Student: Which surface of the target does this nanobody cover?

Tutor: Mostly a set of strands, with adjoining loops, on a TonB C-terminal domain-containing protein from an Acidobacteriota bacterium. The surface mixes hydrophobic and charged side chains. None of these binders has been made or assayed, so every structure and outcome is a prediction.

Student: I'll number each chain sequentially, without an antibody scheme.

The target is: MGDSLFRFAELGEEPLPGELTAPVAVEKVDPAYPPDLIRNGVEGVVMLYAVIHSDGTVGDVRILRGIQDRLDQNARRALEQWRFHPARKNGAPVDLEAVVRIPFKARRLPF

The starting binder is: DVQLQASGGGSVQAGGSLRLSCVASQNPDSFILMGWYRQVPGSQRERVALIYENTATYAGSVEGRFTISRDNAKNSIYLQMNNLKPEDSAVYYCRALLNRAYWGQGTQVTVSS

Modelled complex:
């Protein structure tokens, strides 16, 4: 599974020169996927806005595009527990706005 | 290079309406995310509204009163602000995210009792 982050922004009033190194997820909590939704084939990708702080914690999580309320809230709750090696600019950790995608795939048992 | 020009601020009485405009130097659909932020002196900028594809999200304090929209033909996004309250007074900034964040100049909104 590739990088869950696909967009980055530096928090602040002015951009800083230099190279920006992407944050790397080091702890990912799986969102709960209710069995009734799996059984009914409710699936998709939840797109979230978040701030990845310089200390590696995640805050300010908002749903940008959801699937349905229960999955959306489960994705948010999971992302709030994720931890990162933070983004770095010129070697120093920085806060970064990110768009995160969390997929839900309803894998029905074969047979 | 990306340039953003915000306008439409002004003074209104509580209960009034204002519409902020942000003109971008390129099609808004080419950005990953656009939005409006605001800042009261002495505080951090806070997110007011974001638009991602066809979905908008709002800060709780403005939900139901503010509407973000996009007009690709005019390279613009808007913030319609209804039922304004004194606590909505702030400098409002347009923001766009592509390979990095871009900010517009601020436009002052002042809501008097």
């Amino acid at each position: 599974m590739g990088d869950s982050l696909f967009r980055f922004a530096e928090l602040g009033e002015e951009p800083l020169p230099g190279e920006l190194t992407a944050p790397v997820a080091v702890e990912k909590v799986d969102p709960a996927y209710p069995p009734d939704l799996i059984r009914n084939g409710v699936e998709g990708v939840v797109m979230l806005y978040a701030v990845i702080h310089s200390d590696g914690t995640v805050g300010d999580v908002r749903i940008l595009r959801g699937i349905q309320d229960r999955l959306d809230q489960n994705a948010r709750r999971a992302l709030e527990q994720w931890r990162f090696h933070p983004a770095r600019k010129n070697g120093a950790p920085v806060d970064l706005e990110a768009v995160v995608r969390i997929p839900f795939k309803a894998r029905r048992l074969p047979f | 290079d990306v340039q953003l020009q915000a306008s439409g601020g002004g003074s209104v009485q509580a209960g009034g309406s204002l519409r902020l405009s942000c003109v971008a130097s390129q099609n808004p659909d080419s950005f990953i995310l656009m939005g409006w932020y605001r800042q009261v002196p002495g505080s951090q900028r806070e997110r007011v509204a974001l638009i991602y594809e066809n979905t908008a999200t709002y800060a709780g304090s403005v939900e139901g009163r503010f509407t973000i929209s996009r007009d690709n033909a005019k390279n613009s996004i808007y913030l319609q602000m209804n039922n304004l309250k004194p606590e909505d007074s702030a400098v409002y900034y347009c923001r766009a995210l592509l390979n990095r964040a871009y900010w517009g100049q601020g436009t002052q909104v002042t809501v008097s009792s």

What happens with the binder swaps leucine 33 to lysine, leucine 97 to glutamate and alanine 101 to valine?

Tutor: The modelled interaction gets weaker. Binder Leu33 originally rests on target Leu64, and binder Leu97 and Ala101 on target Ala9. Charges may suit these hydrophobic contacts poorly, but the variant has no reliable pose to check.

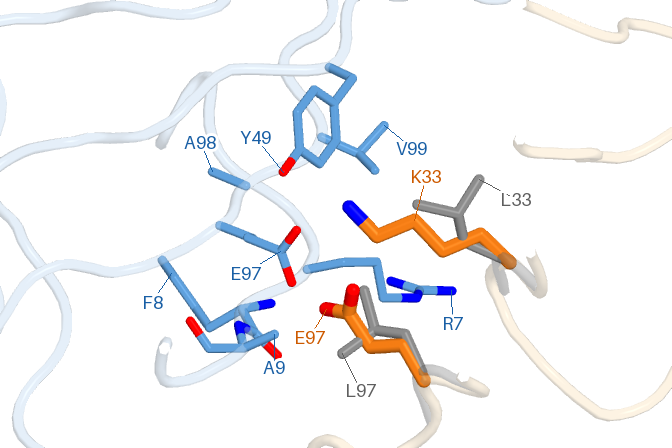
Leucine 33 to lysine and leucine 97 to glutamate, overlaid on the earlier pose near target Ala9, Tyr49 and Glu97, with old side chains gray, new ones orange and target residues blue. Throughout, dashed lines are the polar contacts of just the one model drawn; the discussion ignores those that don't recur across predictions.

Student: What about isoleucine 32 to tyrosine, tyrosine 52 to arginine and arginine 95 to glutamate?

Tutor: This scores below the start, again without a dependable pose. Binder Ile32 normally contacts target Arg7 and Val99, and Tyr52 covers target Met47 and Leu64. Binder Arg95 hydrogen-bonds to the target's Glu10 backbone and salt-bridges its Glu97, so reversing that charge could cause repulsion.

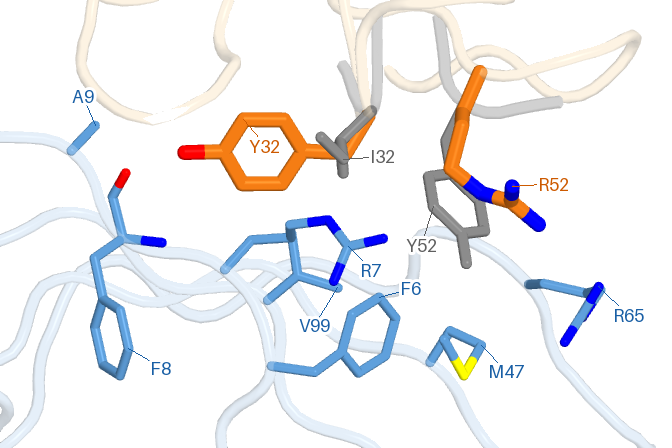
Isoleucine 32 to tyrosine and tyrosine 52 to arginine, overlaid on the earlier pose near target Arg7, Met47, Arg65 and Val99.

Student: And tyrosine 52 to phenylalanine, leucine 97 to methionine and arginine 100 to glycine?

Tutor: That is a better predicted binder, and becomes the best design so far. In CDR2, Phe52 keeps target Met47 and Leu64 and adds Arg65; a ring without a hydroxyl may fit that largely nonpolar patch better. In CDR3, Met97 still touches target Ala9, and position 100 stays peripheral. The three swaps share the credit.

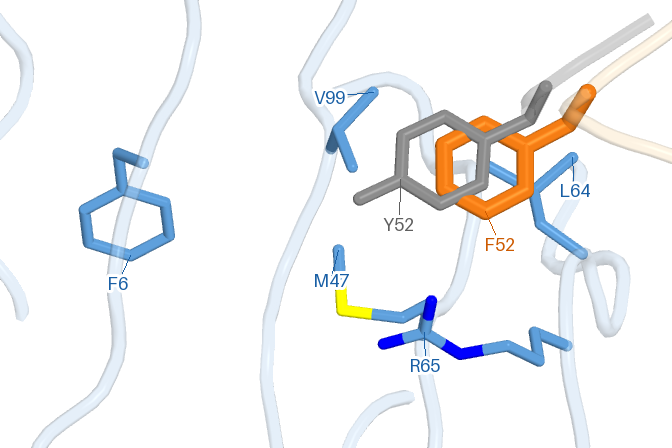
Tyrosine 52 to phenylalanine beside target Met47, Leu64 and Arg65.

Student: Suppose we take phenylalanine 52 to tyrosine, threonine 57 to tyrosine and tyrosine 58 to lysine.

Tutor: It scores far below the best design so far. The hydroxyl returns at 52, while binder positions 57 and 58, previously just brushing target Arg62, gain bulk and positive charge respectively. With the pose uncertain, the cause is too.

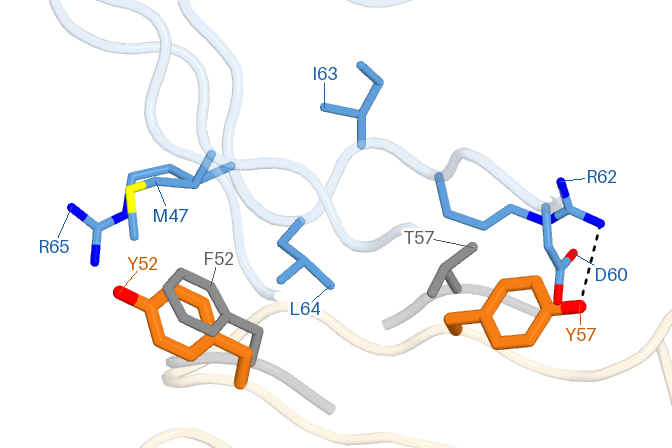
Phenylalanine 52 to tyrosine and threonine 57 to tyrosine near target Met47, Arg62 and Leu64.

Student: How does threonine 55 to asparagine fare alone?

Tutor: It is predicted to be beneficial, and we keep it. The contacts don't explain why: Thr55 in CDR2 packs against target Leu64 and hydrogen-bonds to its backbone, whereas Asn55 here only grazes Leu64 and Arg65.

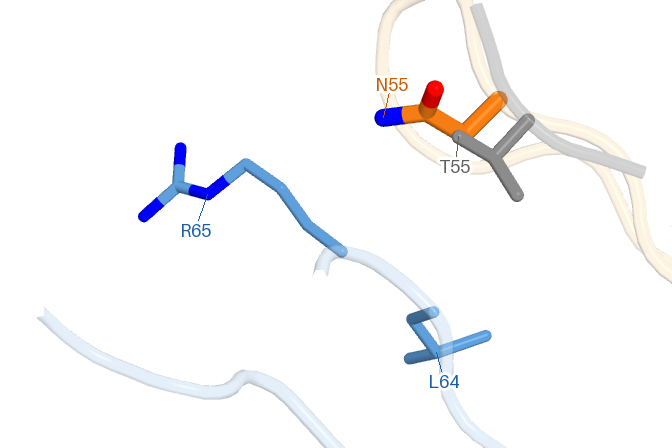
Threonine 55 to asparagine beside target Leu64 and Arg65.

Student: What of proline 28 to isoleucine, isoleucine 32 to valine and threonine 57 to aspartate?

Tutor: The modelled interaction gets stronger, so all three carry forward. Where Thr57 hardly reaches the target, Asp57 forms a salt bridge with target Arg62, a plausible but unisolated source of the gain. In CDR1, Val32 preserves contacts with target Phe6, Arg7 and Val99, and position 28 makes no lasting contact either way.

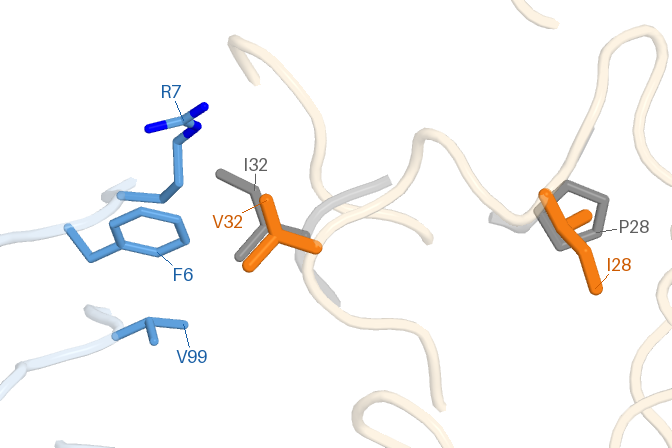
Isoleucine 32 to valine and proline 28 to isoleucine, with target Phe6, Arg7 and Val99.

Student: And glutamate 53 to aspartate?

Tutor: By the model, it is much less likely to bind. Glu53 in CDR2 salt-bridges target Arg65; Asp53 merely skims target Leu64. The charge is the same, but one carbon less apparently leaves it out of reach. Binder Phe52 also loses Arg65, and Val32 loses target Phe6 and Arg7.

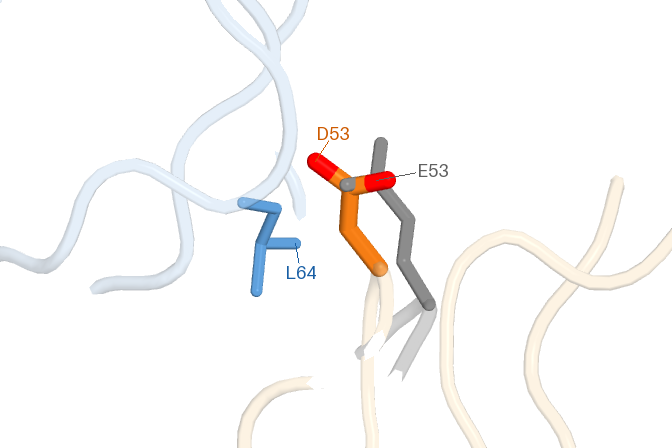
Glutamate 53 to aspartate near target Leu64, with the old binder overlaid on the new pose.

Student: What comes of valine 32 to tyrosine, phenylalanine 52 to valine and alanine 101 to tryptophan?

Tutor: A much poorer predicted binder, with no trustworthy pose. It enlarges the side chain against target Phe6, Arg7 and Val99, shrinks the one over Met47 and Leu64, and adds bulk near Ala9. Any of these might spoil the fit.

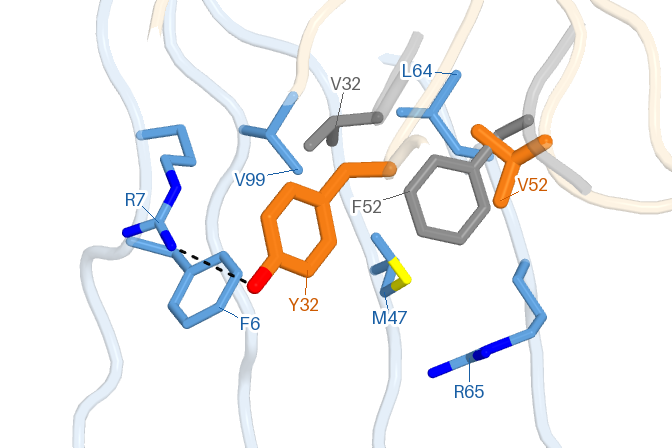
Phenylalanine 52 to valine and valine 32 to tyrosine among target Phe6, Arg7, Met47, Leu64 and Val99.

Student: What does phenylalanine 52 to tyrosine do by itself?

Tutor: It is predicted to be deleterious. Tyr52 retains target Leu64 but gives up Met47 and Arg65, and binder Val32 loses target Phe6 and Arg7. Only a hydroxyl is added, suggesting that this patch accommodates its size or polarity poorly.

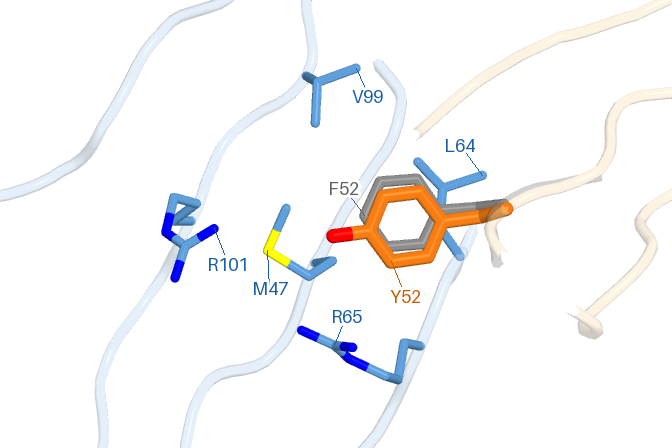
Phenylalanine 52 to tyrosine near target Met47, Leu64 and Arg65.

Student: How about leucine 33 to valine, tyrosine 58 to phenylalanine and alanine 101 to asparagine?

Tutor: The modelled interaction gets much weaker. Binder Leu33 by now spans target Tyr49 and Leu64, but the shorter Val33 only brushes Leu64 and Val99. Position 58 loses a backbone hydrogen bond to target Arg62. Asn101 gains packing on target Ala9, evidently without compensating.

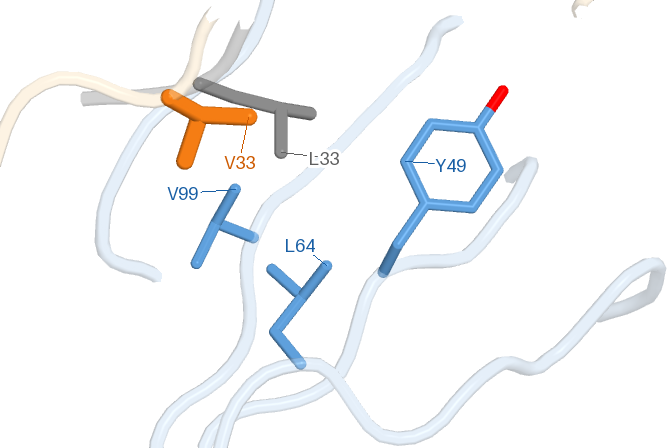
Leucine 33 to valine near target Tyr49, Leu64 and Val99.

Student: And aspartate 29 to threonine, leucine 50 to isoleucine and alanine 101 to glycine?

Tutor: This scores above the best design so far and replaces it. The contacts offer no clear reason. Like the leucine, binder Ile50 sits on target Tyr49 and Leu64; position 29 has no persistent contact, and 101 still only grazes target Ala9.

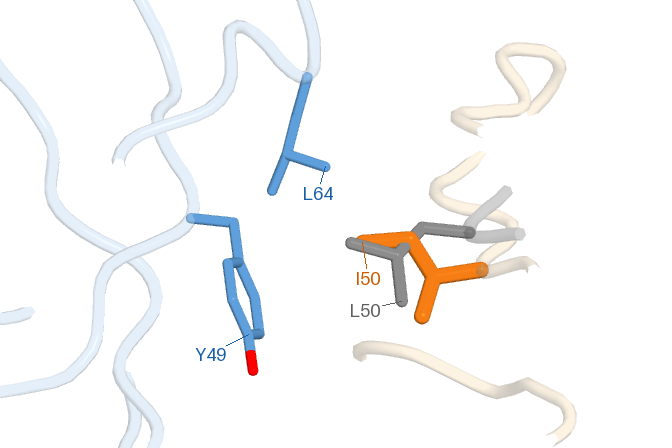
Leucine 50 to isoleucine against target Tyr49 and Leu64.

Student: What follows from phenylalanine 52 to valine, asparagine 55 to glycine and leucine 98 to phenylalanine?

Tutor: They are predicted to be strongly deleterious together. Val52 holds target Met47 and Leu64 but misses Arg65. In the best design so far, Asn55 hydrogen-bonds to the target's Leu64 backbone, and glycine loses that bond. Phe98 finds no stable contact, and binder Leu33 leaves target Tyr49 and Leu64. The smaller CDR2 side chains may loosen this area.

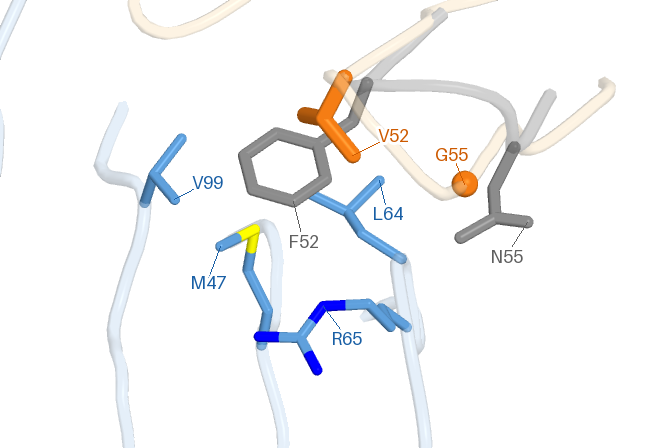
Phenylalanine 52 to valine and asparagine 55 to glycine near target Met47, Leu64 and Arg65.

Student: Consider isoleucine 50 to leucine, phenylalanine 52 to tyrosine and asparagine 54 to aspartate.

Tutor: The variant is far less likely to bind, by the model, and its pose shifts. Binder Tyr52 trades target Met47 and Arg65 for Arg62 and Ile63. Leu50 loses target Leu64, while Val32 leaves target Phe6 and Arg7 for Met47 and Leu64. Position 54 remains without a steady partner.

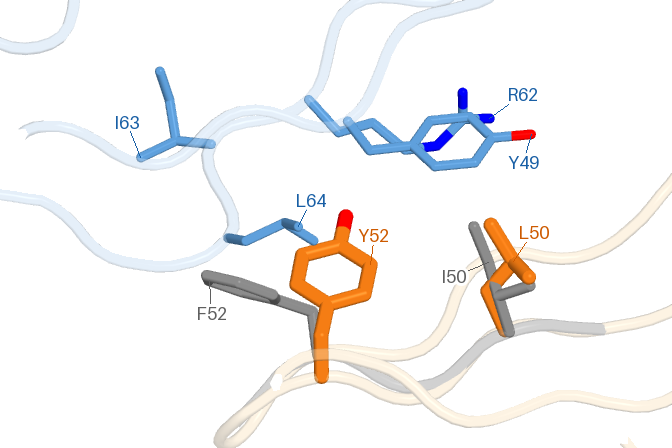
Phenylalanine 52 to tyrosine and isoleucine 50 to leucine near target Tyr49, Arg62, Ile63 and Leu64, with the old binder overlaid on the new pose.

Student: And leucine 33 to isoleucine?

Tutor: It scores far lower. This CDR1 side chain keeps target Leu64 but exchanges Tyr49 for Val99, and binder Val32 loses target Phe6. Isoleucine branches nearer the backbone than leucine, as does valine, which also misses Tyr49, so shape probably matters here beyond hydrophobicity.

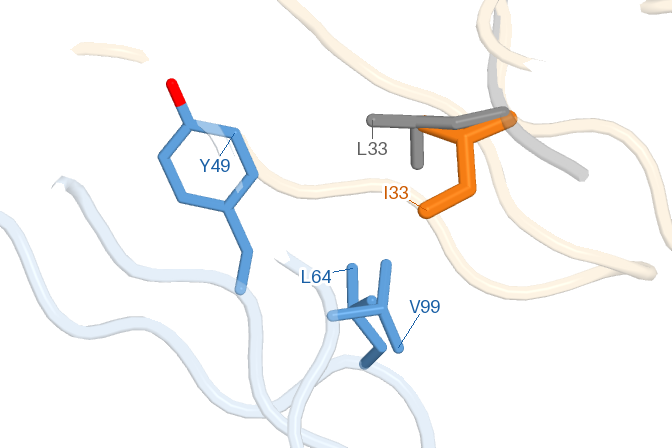
Leucine 33 to isoleucine among target Tyr49, Leu64 and Val99.

Student: What about isoleucine 50 to methionine, asparagine 55 to isoleucine and aspartate 57 to proline?

Tutor: That gives a far poorer predicted binder. Met50 keeps target Tyr49 but drops Leu64. Ile55 rests on Leu64 without the hydrogen bond, and Pro57 cannot salt-bridge target Arg62. Losing both polar links probably hurts, though their effects aren't separated.

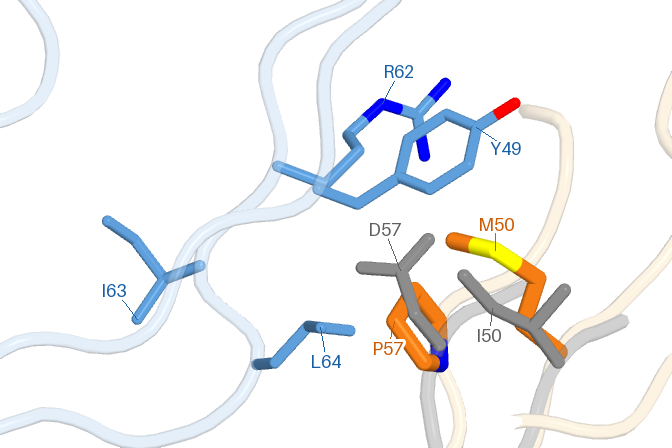
Isoleucine 50 to methionine and aspartate 57 to proline near target Tyr49, Arg62 and Leu64.

Student: How do tyrosine 58 to lysine, leucine 98 to phenylalanine and asparagine 99 to serine fare?

Tutor: The modelled interaction weakens. All three binder positions start with only glancing contacts. Lys58 loses touch with target Arg62, Ser99 still grazes target Phe8, and Phe98 gains a backbone hydrogen bond to target Arg7. But binder Val32 loses target Phe6, Arg7 and Val99, which may outweigh that bond.

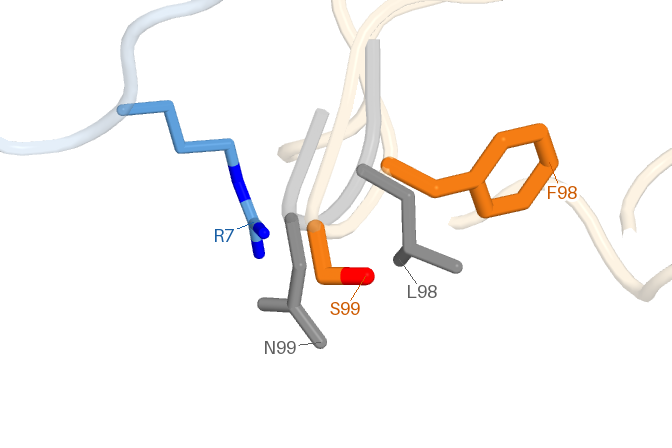
Leucine 98 to phenylalanine and asparagine 99 to serine beside target Arg7.

Student: And phenylalanine 52 to tyrosine alone, now that the binder carries Thr29, Ile50 and Gly101?

Tutor: It is predicted to be strongly deleterious. The pose shifts, putting Tyr52 on target Arg62, Ile63 and Leu64 and pulling binder Val32 off target Phe6 and Arg7. The hydroxyl alone thus reproduces the rearrangement seen alongside Leu50 and Asp54.

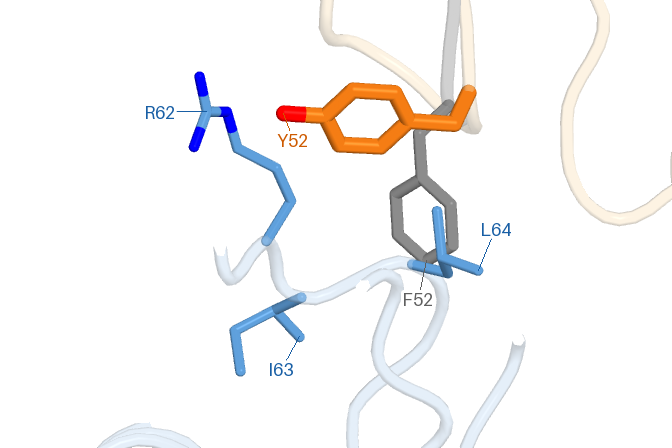
Phenylalanine 52 to tyrosine near target Arg62, Ile63 and Leu64, with the old binder overlaid on the new pose.

Student: Which design is best overall?

Tutor: The one carrying Ile28, Thr29, Val32, Ile50, Phe52, Asn55, Asp57, Met97, Gly100 and Gly101. It is a far better predicted binder than the start, with a confidently modelled interface.

Its sequence is: DVQLQASGGGSVQAGGSLRLSCVASQNITSFVLMGWYRQVPGSQRERVAIIFENNADYAGSVEGRFTISRDNAKNSIYLQMNNLKPEDSAVYYCRAMLNGGYWGQGTQVTVSS

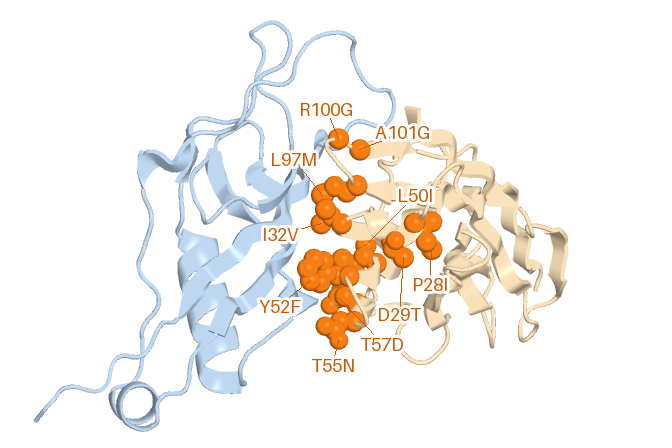
The final complex, with the target pale blue, the binder pale orange and side chains that differ from the start as orange spheres.

Student: So what does this target want?

Tutor: The predictions favor a closely fitted hydrophobic center: binder Leu33 and Ile50 on target Tyr49 and Leu64, and Phe52 over target Met47, Leu64 and Arg65. Nearby, compact Val32 meets target Phe6, Arg7 and Val99, while flexible Met97 lies along target Arg7, Phe8, Ala9 and Glu97.

Around this they favor matched polar partners: binder Glu53 for target Arg65, Asp57 for Arg62, Arg95 for Glu97, and Asn55 for the Leu64 backbone. The unchanged framework contributes too, with Arg47 pairing with target Asp60, and Tyr37, Gln39 and Trp103 hydrogen-bonding to target Glu97, Glu13 and Gly12 respectively.

The clearest things to avoid, from single swaps, are tyrosine at binder position 52, isoleucine at 33 and the shorter aspartate at 53. Charges in the hydrophobic center and tyrosine at 32 also look unfavorable, though only in combinations. Even conservative swaps can substantially weaken predicted binding here.